Student: The target is the YolD-like protein from Marininema, and the binder is a nanobody. Here is the target's sequence: MSKTTYELVFDQRLQIRKPLLHVDYEELSLEEQEQFEWLCQEICAEIPPRIQELEAIYMKSFEVLYFAEDDATFFQLTTEMNELSCLIADLNVLFLHIEGKFIQTSVHA
Student: And here is the nanobody we start from: QVQLVESGGGLVQAGGSLRLACIASGRTSPLRTVAWFRQAPGKEREFVAAILLIGGSTYYGESVKGRFTISRDNAKNTVYLQMNRLKPEDTAVYFCAASTLFLFRNRTPEDYEFWGQGTQVTVSS

Here is the predicted structure of the unmutated complex.
Amino acid sequence: MSKTTYELVFDQRLQIRKPLLHVDYEELSLEEQEQFEWLCQEICAEIPPRIQELEAIYMKSFEVLYFAEDDATFFQLTTEMNELSCLIADLNVLFLHIEGKFIQTSVHA
Amino acid sequence: QVQLVESGGGLVQAGGSLRLACIASGRTSPLRTVAWFRQAPGKEREFVAAILLIGGSTYYGESVKGRFTISRDNAKNTVYLQMNRLKPEDTAVYFCAASTLFLFRNRTPEDYEFWGQGTQVTVSS
């Protein structure tokens, strides 16, 4: 069976790919390191547009919330808006993690 | 457990209109994405339309853009597909699908957790 040293795993909740190393970074070949860093750069480029999409949905949700006429709808909307806030926060954390760990140490030599 | 039930299918002449409804019931986590897919005999399922239930963003397949409209009725937990200017090529079984996630990648059937049984739409020439 083939051996995989790293992979990209799609995160269904965040709707973004996440890098996963199966070995320490130093155990990757030079070619593997370059490819992995390139993929991490692609992921980082995808994150800010995704955050902008979530922010737009959050802002539209304020408009819908203004017209909520019952407690159940109000609670449902505020719960969903809190999840949007969590998604945005988690994407920011993911961006900073990938950028700081896999790109800044290796990429711009 | 979420149960999805489609209604509104039937036989219609080309150029006519139909309105499909997808009614969700159950006491699980709130649905966040609802979509319609269709499958004609001998073909793979085709994405038709999707809506993000909070915010109301809508997405359409190229073959139906401008003719079909997806919308929701919050009070009745119902998502509608208004199908106008129907063509024989629109003949298919239409399936309602749903997810508890915000699916920004919403055209992939495998990403949907819940499916209805389908309703037949037949468009005669």
Student: How does this starting design sit on the target?

Tutor: Mostly through its third loop, CDR3. I count residues straight along each chain, not by an antibody scheme. The binder's Phe104 is the centrepiece: it packs against the target's Gln15, Arg50, Glu53, Leu54 and Ile57, and its backbone hydrogen-bonds to Gln15. Nearby, Phe102 rests on Leu84, Leu101 on Gln12 and Arg13, and Arg105 on Phe10, with a backbone hydrogen bond to Gln15. Asp111 hydrogen-bonds to Gln12. From CDR2, Ile54 leans on Glu80. Remember that the structures and binding outcomes here are all computed; they are plausible, but nothing has been measured.

Student: Round one puts isoleucine in place of Pro30, in CDR1. Does that raise binding?

Tutor: It doesn't; predicted binding drops, so the template stays as it was. Pro30 only grazes the target's Glu80, and with isoleucine the model no longer settles on a reliable interface. A greasy side chain beside an acidic one has little to offer, which may be part of it, but so slight a contact doesn't really explain the loss.

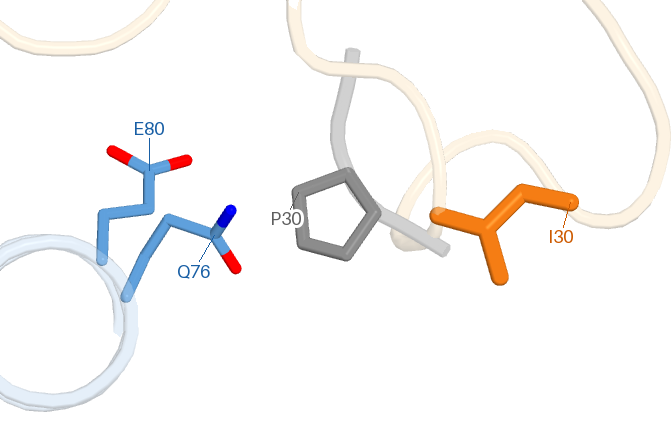
Isoleucine in place of Pro30, with the old side chain in gray, the new one in orange and the target's Gln76 and Glu80 in blue. Throughout, dashed lines are the polar contacts of just the one model drawn; the discussion ignores those that don't recur across predictions.

Student: Round two has two mutations in CDR3: lysine in place of Phe102 and valine in place of Phe104. How should that variant rank against the template?

Tutor: Far below it, by prediction. Phe102 was on Leu84, and Phe104 filled the patch from Gln15 to Ile57. Neither replacement has a dependable modelled contact. Losing two aromatic rings from a largely greasy surface is a likely reason, though this round can't divide the blame.

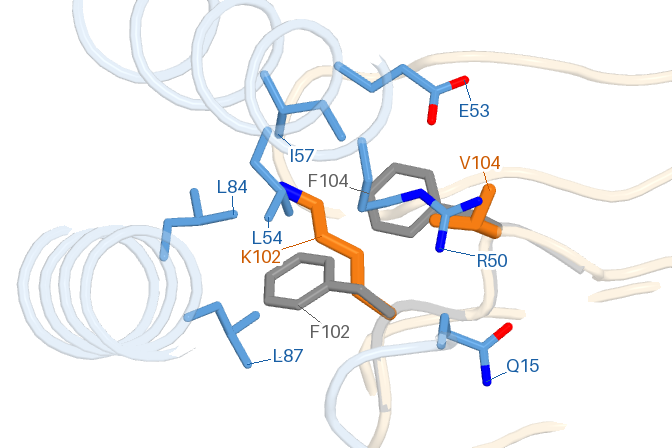
Lysine in place of Phe102 and valine in place of Phe104, laid onto the earlier design's pose, near the target's Gln15, Arg50, Glu53, Leu54, Ile57, Leu84 and Leu87.

Student: Next, leucine in place of Arg32 in CDR1, together with arginine in place of Asp111 in CDR3. Would ordering that give me a better binder than I have now?

Tutor: No, a much worse one is expected. Arg32 lightly touches two acids, Glu80 and Glu83, while Asp111 hydrogen-bonds to Gln12. Neither new residue has a trustworthy contact. The pair removes one charge and reverses another, which plausibly hurts, but we can't tell which mutation matters more.

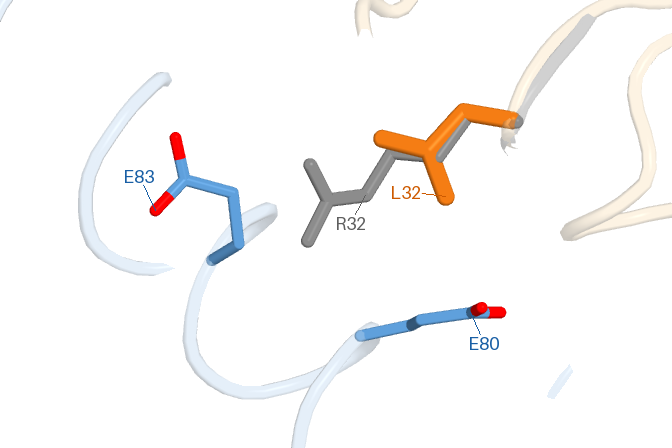
Leucine in place of Arg32, laid onto the earlier design's pose, near the target's Glu80 and Glu83.

Student: Round four is phenylalanine in place of Leu103, in CDR3. Does it favour or disfavour binding?

Tutor: It disfavours binding, according to the predictions, so Leu103 stays. That leucine makes only light contact with the target's Gln12 and Gln15, and the phenylalanine variant yields no interface to rely on. The bulkier ring may fit poorly beside these polar side chains, but the contacts can't confirm that.

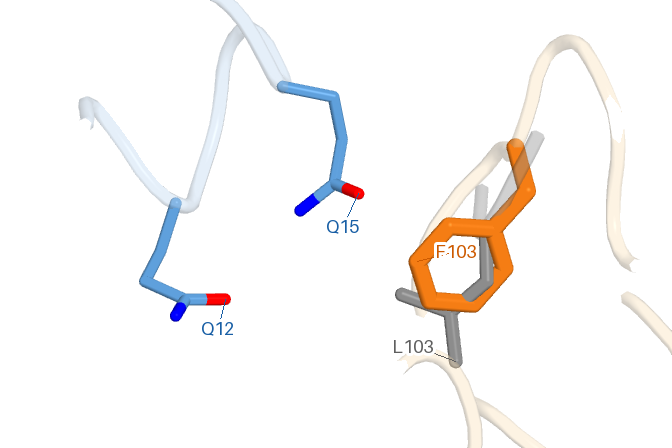
Phenylalanine in place of Leu103, near the target's Gln12 and Gln15.

Student: Round five is leucine in place of Ile54, in CDR2. Is it a stronger binder than the template?

Tutor: Yes, it is predicted to be stronger, and it becomes the new template. Ile54 packed against Glu80 alone; Leu54 keeps that contact and adds the target's Ile57 and Ser61. The two side chains are equally greasy and the same size, so the gain probably comes from leucine's different branching, which lets it reach more of the surface.

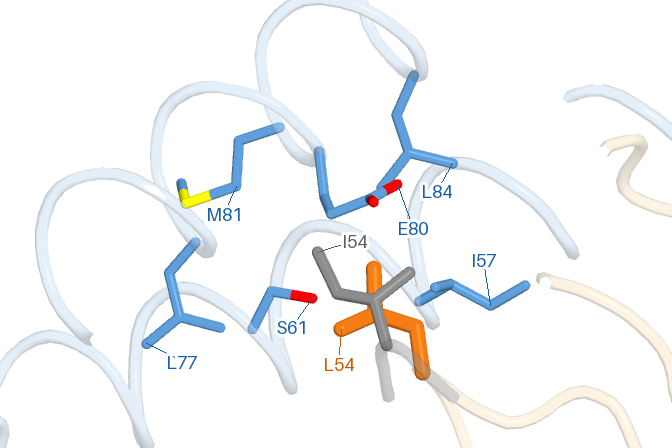
Leucine in place of Ile54, near the target's Ile57, Ser61, Leu77, Glu80, Met81 and Leu84.

Student: Building on Leu54, round six puts histidine in place of Tyr59, also in CDR2. Does it raise binding?

Tutor: No, it lowers predicted binding a great deal. Tyr59 just brushes the target's Glu53, and the histidine variant has no convincing pose. Histidine is smaller and lacks tyrosine's hydroxyl, but such a faint contact doesn't account for so large a drop.

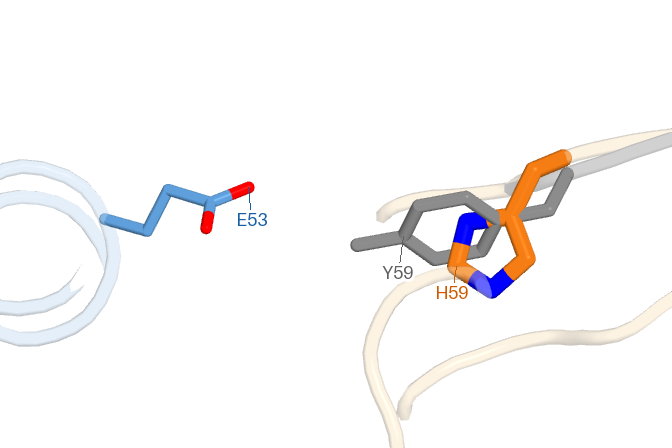
Histidine in place of Tyr59, laid onto the earlier design's pose, near the target's Glu53.

Student: Round seven has four mutations: serine in place of Leu52, histidine in place of Tyr59, threonine in place of Phe102 and leucine in place of Arg105. Where does it rank?

Tutor: Far below the template, again by prediction. Leu52 touches Ile57, Tyr59 touches Glu53, Phe102 packs on Leu84 and Leu87, and Arg105 rests on Phe10 with its backbone bonded to Gln15. No replacement has a reliable contact. Histidine at 59 was already harmful alone, and two greasy residues also become small and polar, so the causes can't be separated.

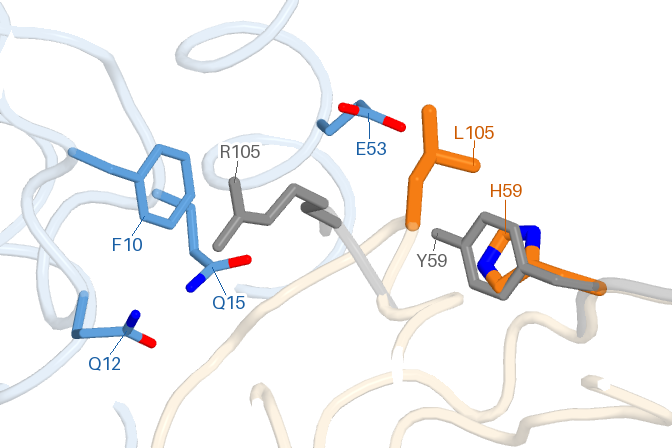
Leucine in place of Arg105 and histidine in place of Tyr59, laid onto the earlier design's pose, near the target's Phe10, Gln12, Gln15 and Glu53.

Student: Round eight pairs asparagine in place of Ser57, in CDR2, with tyrosine in place of Phe102. Would ordering it give me a better binder?

Tutor: Yes, a better one is predicted, and both mutations enter the template. Tyr102 keeps Leu84 and Leu87, adds Ile57 and Glu80, and hydrogen-bonds to Glu80. Ser57 had no steady contact; Asn57 grazes the target's Ile57. Elsewhere, Arg32 now packs on Glu80, while Gly55 loses a backbone hydrogen bond to Lys60. Tyrosine keeps the ring and adds a polar group beside an acid, a likely benefit, though the pair was tested together.

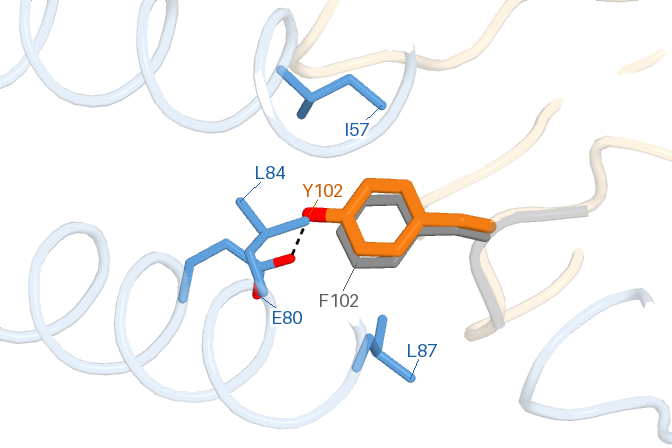
Tyrosine in place of Phe102, near the target's Ile57, Glu80, Leu84 and Leu87.

Student: Round nine tries valine in place of Phe104, this time by itself. Does it favour binding?

Tutor: It strongly disfavours it in the predictions. Val104 keeps the backbone hydrogen bond to Gln15 and still touches Gln15 and Arg50, but loses Glu53, Leu54 and Ile57. Tyr59 gains a hydrogen bond to Glu53, yet Arg105 and Asp111 lose theirs to Gln15 and Gln12. Valine is probably too small to cover what the ring covered.

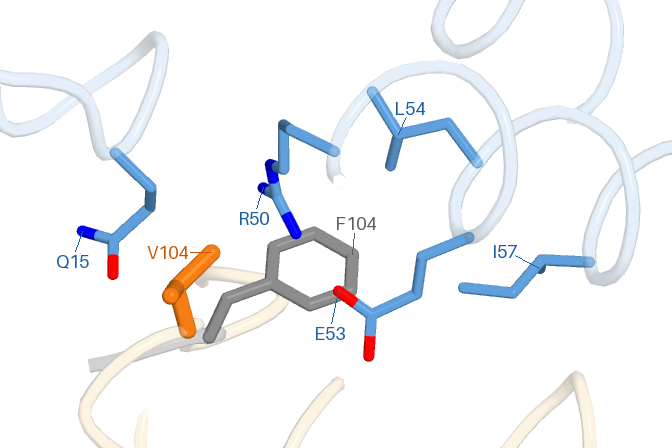
Valine in place of Phe104, near the target's Gln15, Arg50, Glu53, Leu54 and Ile57.

Student: Round ten keeps a ring there: tyrosine in place of Phe104, with asparagine in place of Tyr59. Is that stronger than the template?

Tutor: No, it is predicted to be far weaker. The broad Phe104 contact and Tyr59's touch on Glu53 both give way to a pose the model doesn't trust. The added hydroxyl at 104 may be unwelcome, but asparagine also removes the ring at 59, so tyrosine at 104 isn't fairly judged here.

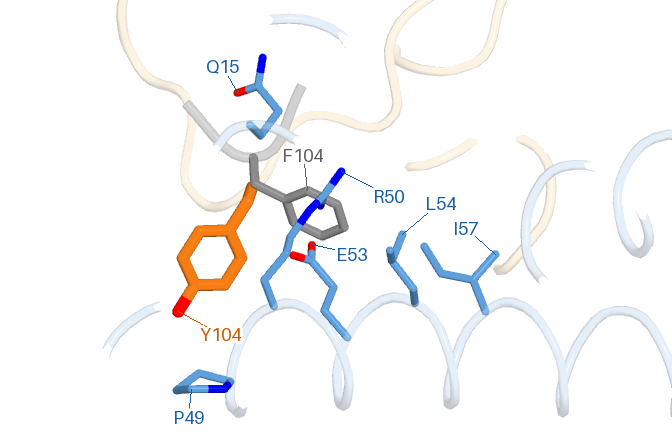
Tyrosine in place of Phe104, near the target's Gln15, Pro49, Arg50, Glu53, Leu54 and Ile57.

Student: Round eleven is lysine in place of Tyr102, alone. Does it raise binding?

Tutor: It doesn't; predicted binding falls sharply. Tyr102 packs on Ile57, Glu80, Leu84 and Leu87 and hydrogen-bonds to Glu80. Lysine could in principle attract that acid, but no firm interface emerges. The likely trouble is a flexible, charged chain where a ring had covered greasy residues.

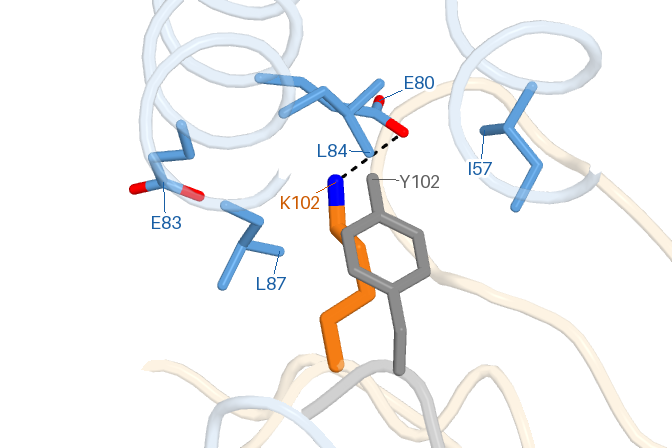
Lysine in place of Tyr102, near the target's Ile57, Glu80, Glu83, Leu84 and Leu87.

Student: Round twelve puts proline in place of Phe104. How does it rank?

Tutor: Far below the template, the model suggests. Phe104 offers both a ring and a backbone hydrogen bond to Gln15. Proline has no aromatic ring and no backbone N-H to donate, and the variant shows no dependable contacts. The missing ring alone could plausibly explain much of this.

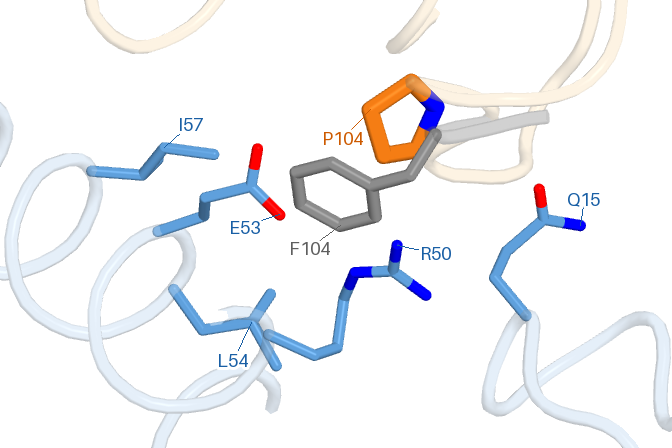
Proline in place of Phe104, laid onto the earlier design's pose, near the target's Gln15, Arg50, Glu53, Leu54 and Ile57.

Student: Round thirteen is glutamine in place of Gly55, in CDR2. Would I get a better binder than I have now?

Tutor: Yes, a better one is expected, and Gln55 joins the template. Gly55 barely met Ile57 and Lys60; Gln55 packs on both and on Ser61, with a hydrogen bond to Ser61. The whole pose shifts: Leu54 trades Ile57 and Ser61 for Gln76 and Leu77, Leu52 now packs on Ile57, and Arg32 no longer packs on Glu80. Glycine has no side chain, so a longer polar one probably helps by reaching this mixed surface.

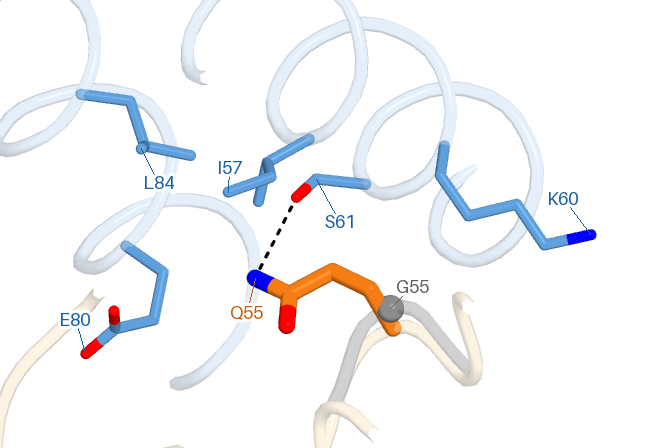
Glutamine in place of Gly55, with the old binder laid onto the new pose, near the target's Ile57, Lys60, Ser61, Glu80 and Leu84.

Student: Round fourteen combines isoleucine in place of Arg32, isoleucine in place of Leu52, glutamic acid in place of Arg105 and glycine in place of Asn106. Does the set favour binding?

Tutor: It favours binding, by prediction, and all four are carried forward. That is surprising at first, because Arg32 had a salt bridge with Glu80 and Ile32 only grazes it. But Gln55 gains a hydrogen bond to Glu80, Pro30 packs on Gln76 and Asn57 on Ile57. Ile52 still packs on Ile57, residue 105 keeps its backbone hydrogen bond to Glu53, and residue 106 has no steady contact either way. The new contacts may outweigh the lost charge pair, but no single mutation can claim the gain.

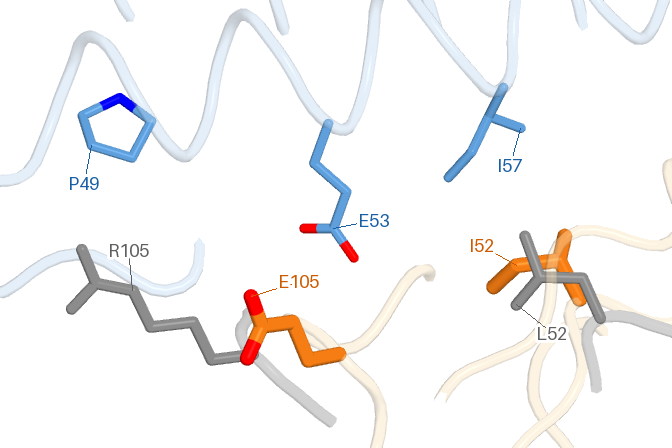
Glutamic acid in place of Arg105 and isoleucine in place of Leu52, near the target's Pro49, Glu53 and Ile57.

Student: Round fifteen is tryptophan in place of Phe104. Is it stronger than the template?

Tutor: No, it is predicted to be about equivalent, so Phe104 stays. Trp104 keeps the backbone hydrogen bond to Gln15 and the packing on Gln15, Pro49, Arg50 and Glu53, and adds Glu46. A large, mostly greasy aromatic remains in place, which probably explains why little changes.

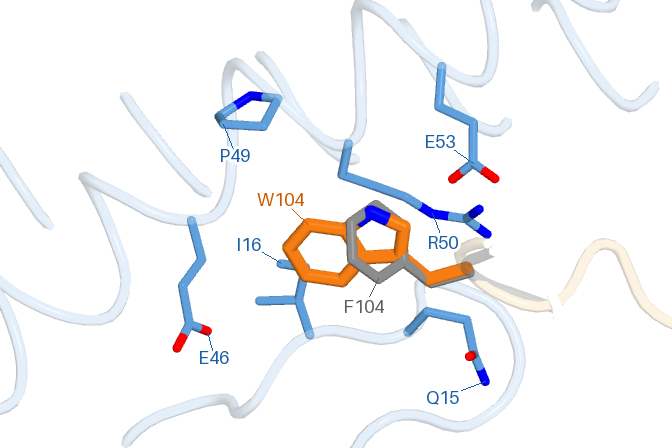
Tryptophan in place of Phe104, near the target's Gln15, Ile16, Glu46, Pro49, Arg50 and Glu53.

Student: Round sixteen has serine in place of Asn57, leucine in place of Tyr102, arginine in place of Phe104 and arginine in place of Glu105. Does that raise binding?

Tutor: No, it lowers predicted binding severely. The template's Asn57 packs on Ile57 and Lys60; Tyr102 packs on Leu54, Ile57 and Leu84, with hydrogen bonds to Glu80 and, from its backbone, Arg50. Phe104 and Glu105 bring their own contacts. None survives with confidence. Two new arginines near the target's Arg50 could repel it, but the four changes can't be untangled.

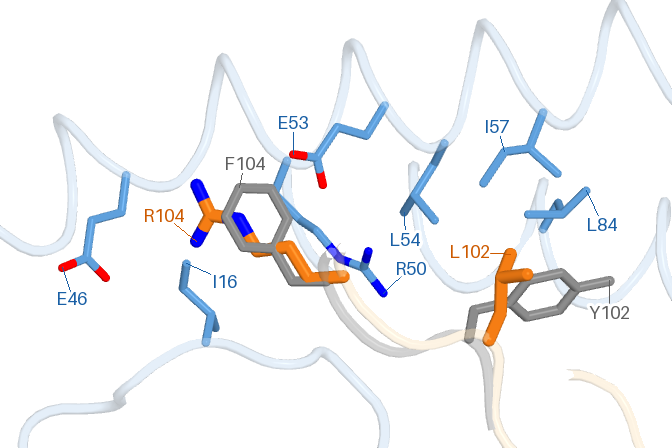
Leucine in place of Tyr102 and arginine in place of Phe104, near the target's Ile16, Glu46, Arg50, Glu53, Leu54, Ile57 and Leu84.

Student: Round seventeen is leucine in place of Phe104. Where does it rank?

Tutor: Far below the template in the predictions. Leu104 still packs on Arg50 and Glu53 and picks up Leu54 and Ile57, but it loses Gln15, Pro49 and the backbone hydrogen bond. Glu105 also loses its backbone bond to Glu53. Leucine is greasy but not aromatic, so grease alone seems insufficient here.

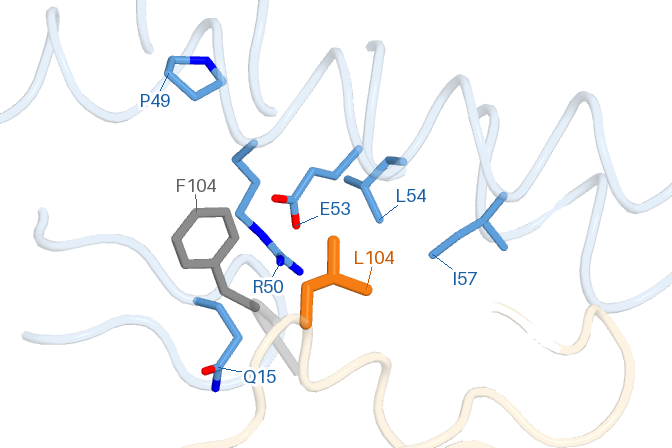
Leucine in place of Phe104, near the target's Gln15, Pro49, Arg50, Glu53, Leu54 and Ile57.

Student: Round eighteen has arginine in place of Pro30, leucine in place of Ile52, phenylalanine in place of Tyr102 and arginine in place of Glu105. Would ordering it give me a better binder?

Tutor: No, a much worse one is predicted. Arg30 loses Pro30's contact with Gln76, and Phe102 loses the hydrogen bonds to Glu80 and Arg50. Leu52 still packs on Ile57. Arg105 forms a salt bridge with Glu53 but sits close to Arg50, a like charge, and Tyr59 lets go of Glu53. The lost polar contacts and that repulsion may both contribute; the round doesn't separate them.

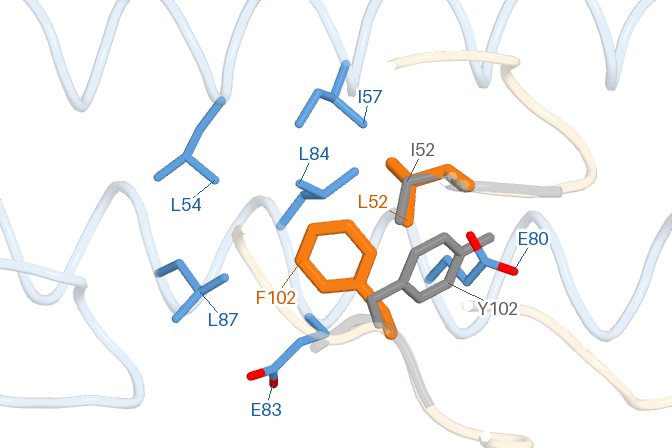
Phenylalanine in place of Tyr102 and leucine in place of Ile52, with the old binder laid onto the new pose, near the target's Leu54, Ile57, Glu80, Glu83, Leu84 and Leu87.

Student: So which design comes out on top?

Tutor: The round fourteen template, predicted to bind far better than the starting design. It carries Ile32, Ile52, Leu54, Gln55, Asn57, Tyr102, Glu105 and Gly106: QVQLVESGGGLVQAGGSLRLACIASGRTSPLITVAWFRQAPGKEREFVAAIILLQGNTYYGESVKGRFTISRDNAKNTVYLQMNRLKPEDTAVYFCAASTLYLFEGRTPEDYEFWGQGTQVTVSS

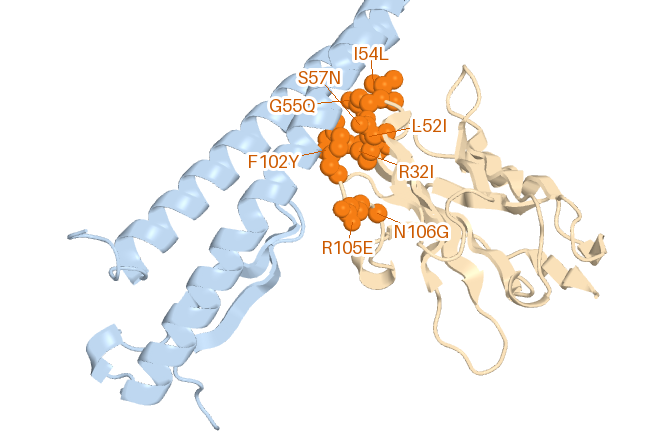
The whole final complex, with the target in pale blue, the binder in pale orange and the side chains that differ from the start as orange spheres.

Student: What does this target want from a binder, then?

Tutor: Above all, the predictions favour a large, mostly greasy aromatic at 104, against Gln15, Pro49, Arg50 and Glu53. Phenylalanine and tryptophan are level; valine, leucine and proline each fail alone. Tyrosine and arginine failed only in company, so they are less certain.

At 102, tyrosine looks best, covering Leu54, Ile57 and Leu84 while bonding to Glu80. Lysine is a clear thing to avoid; the case against leucine, threonine and a return to phenylalanine is weaker, since other changes came with them.

In CDR2, the predictions favour leucine at 54, beside Gln76 and Leu77, and a long polar glutamine at 55, reaching Lys60, Ser61 and Glu80. Keep Tyr59 by Glu53, since histidine alone is costly. Asparagine at 57 and a greasy residue at 52 look suitable, but neither was tested alone.

At the edges, keep Pro30 rather than isoleucine and Leu103 rather than phenylalanine. Asp111, bonded to Gln12, is worth keeping too, though its one replacement came with another mutation. Finally, be wary of adding positive charge near Arg50: arginine at 105 appears in two failed combinations, yet the earlier templates carried it, so that is a caution and not a rule.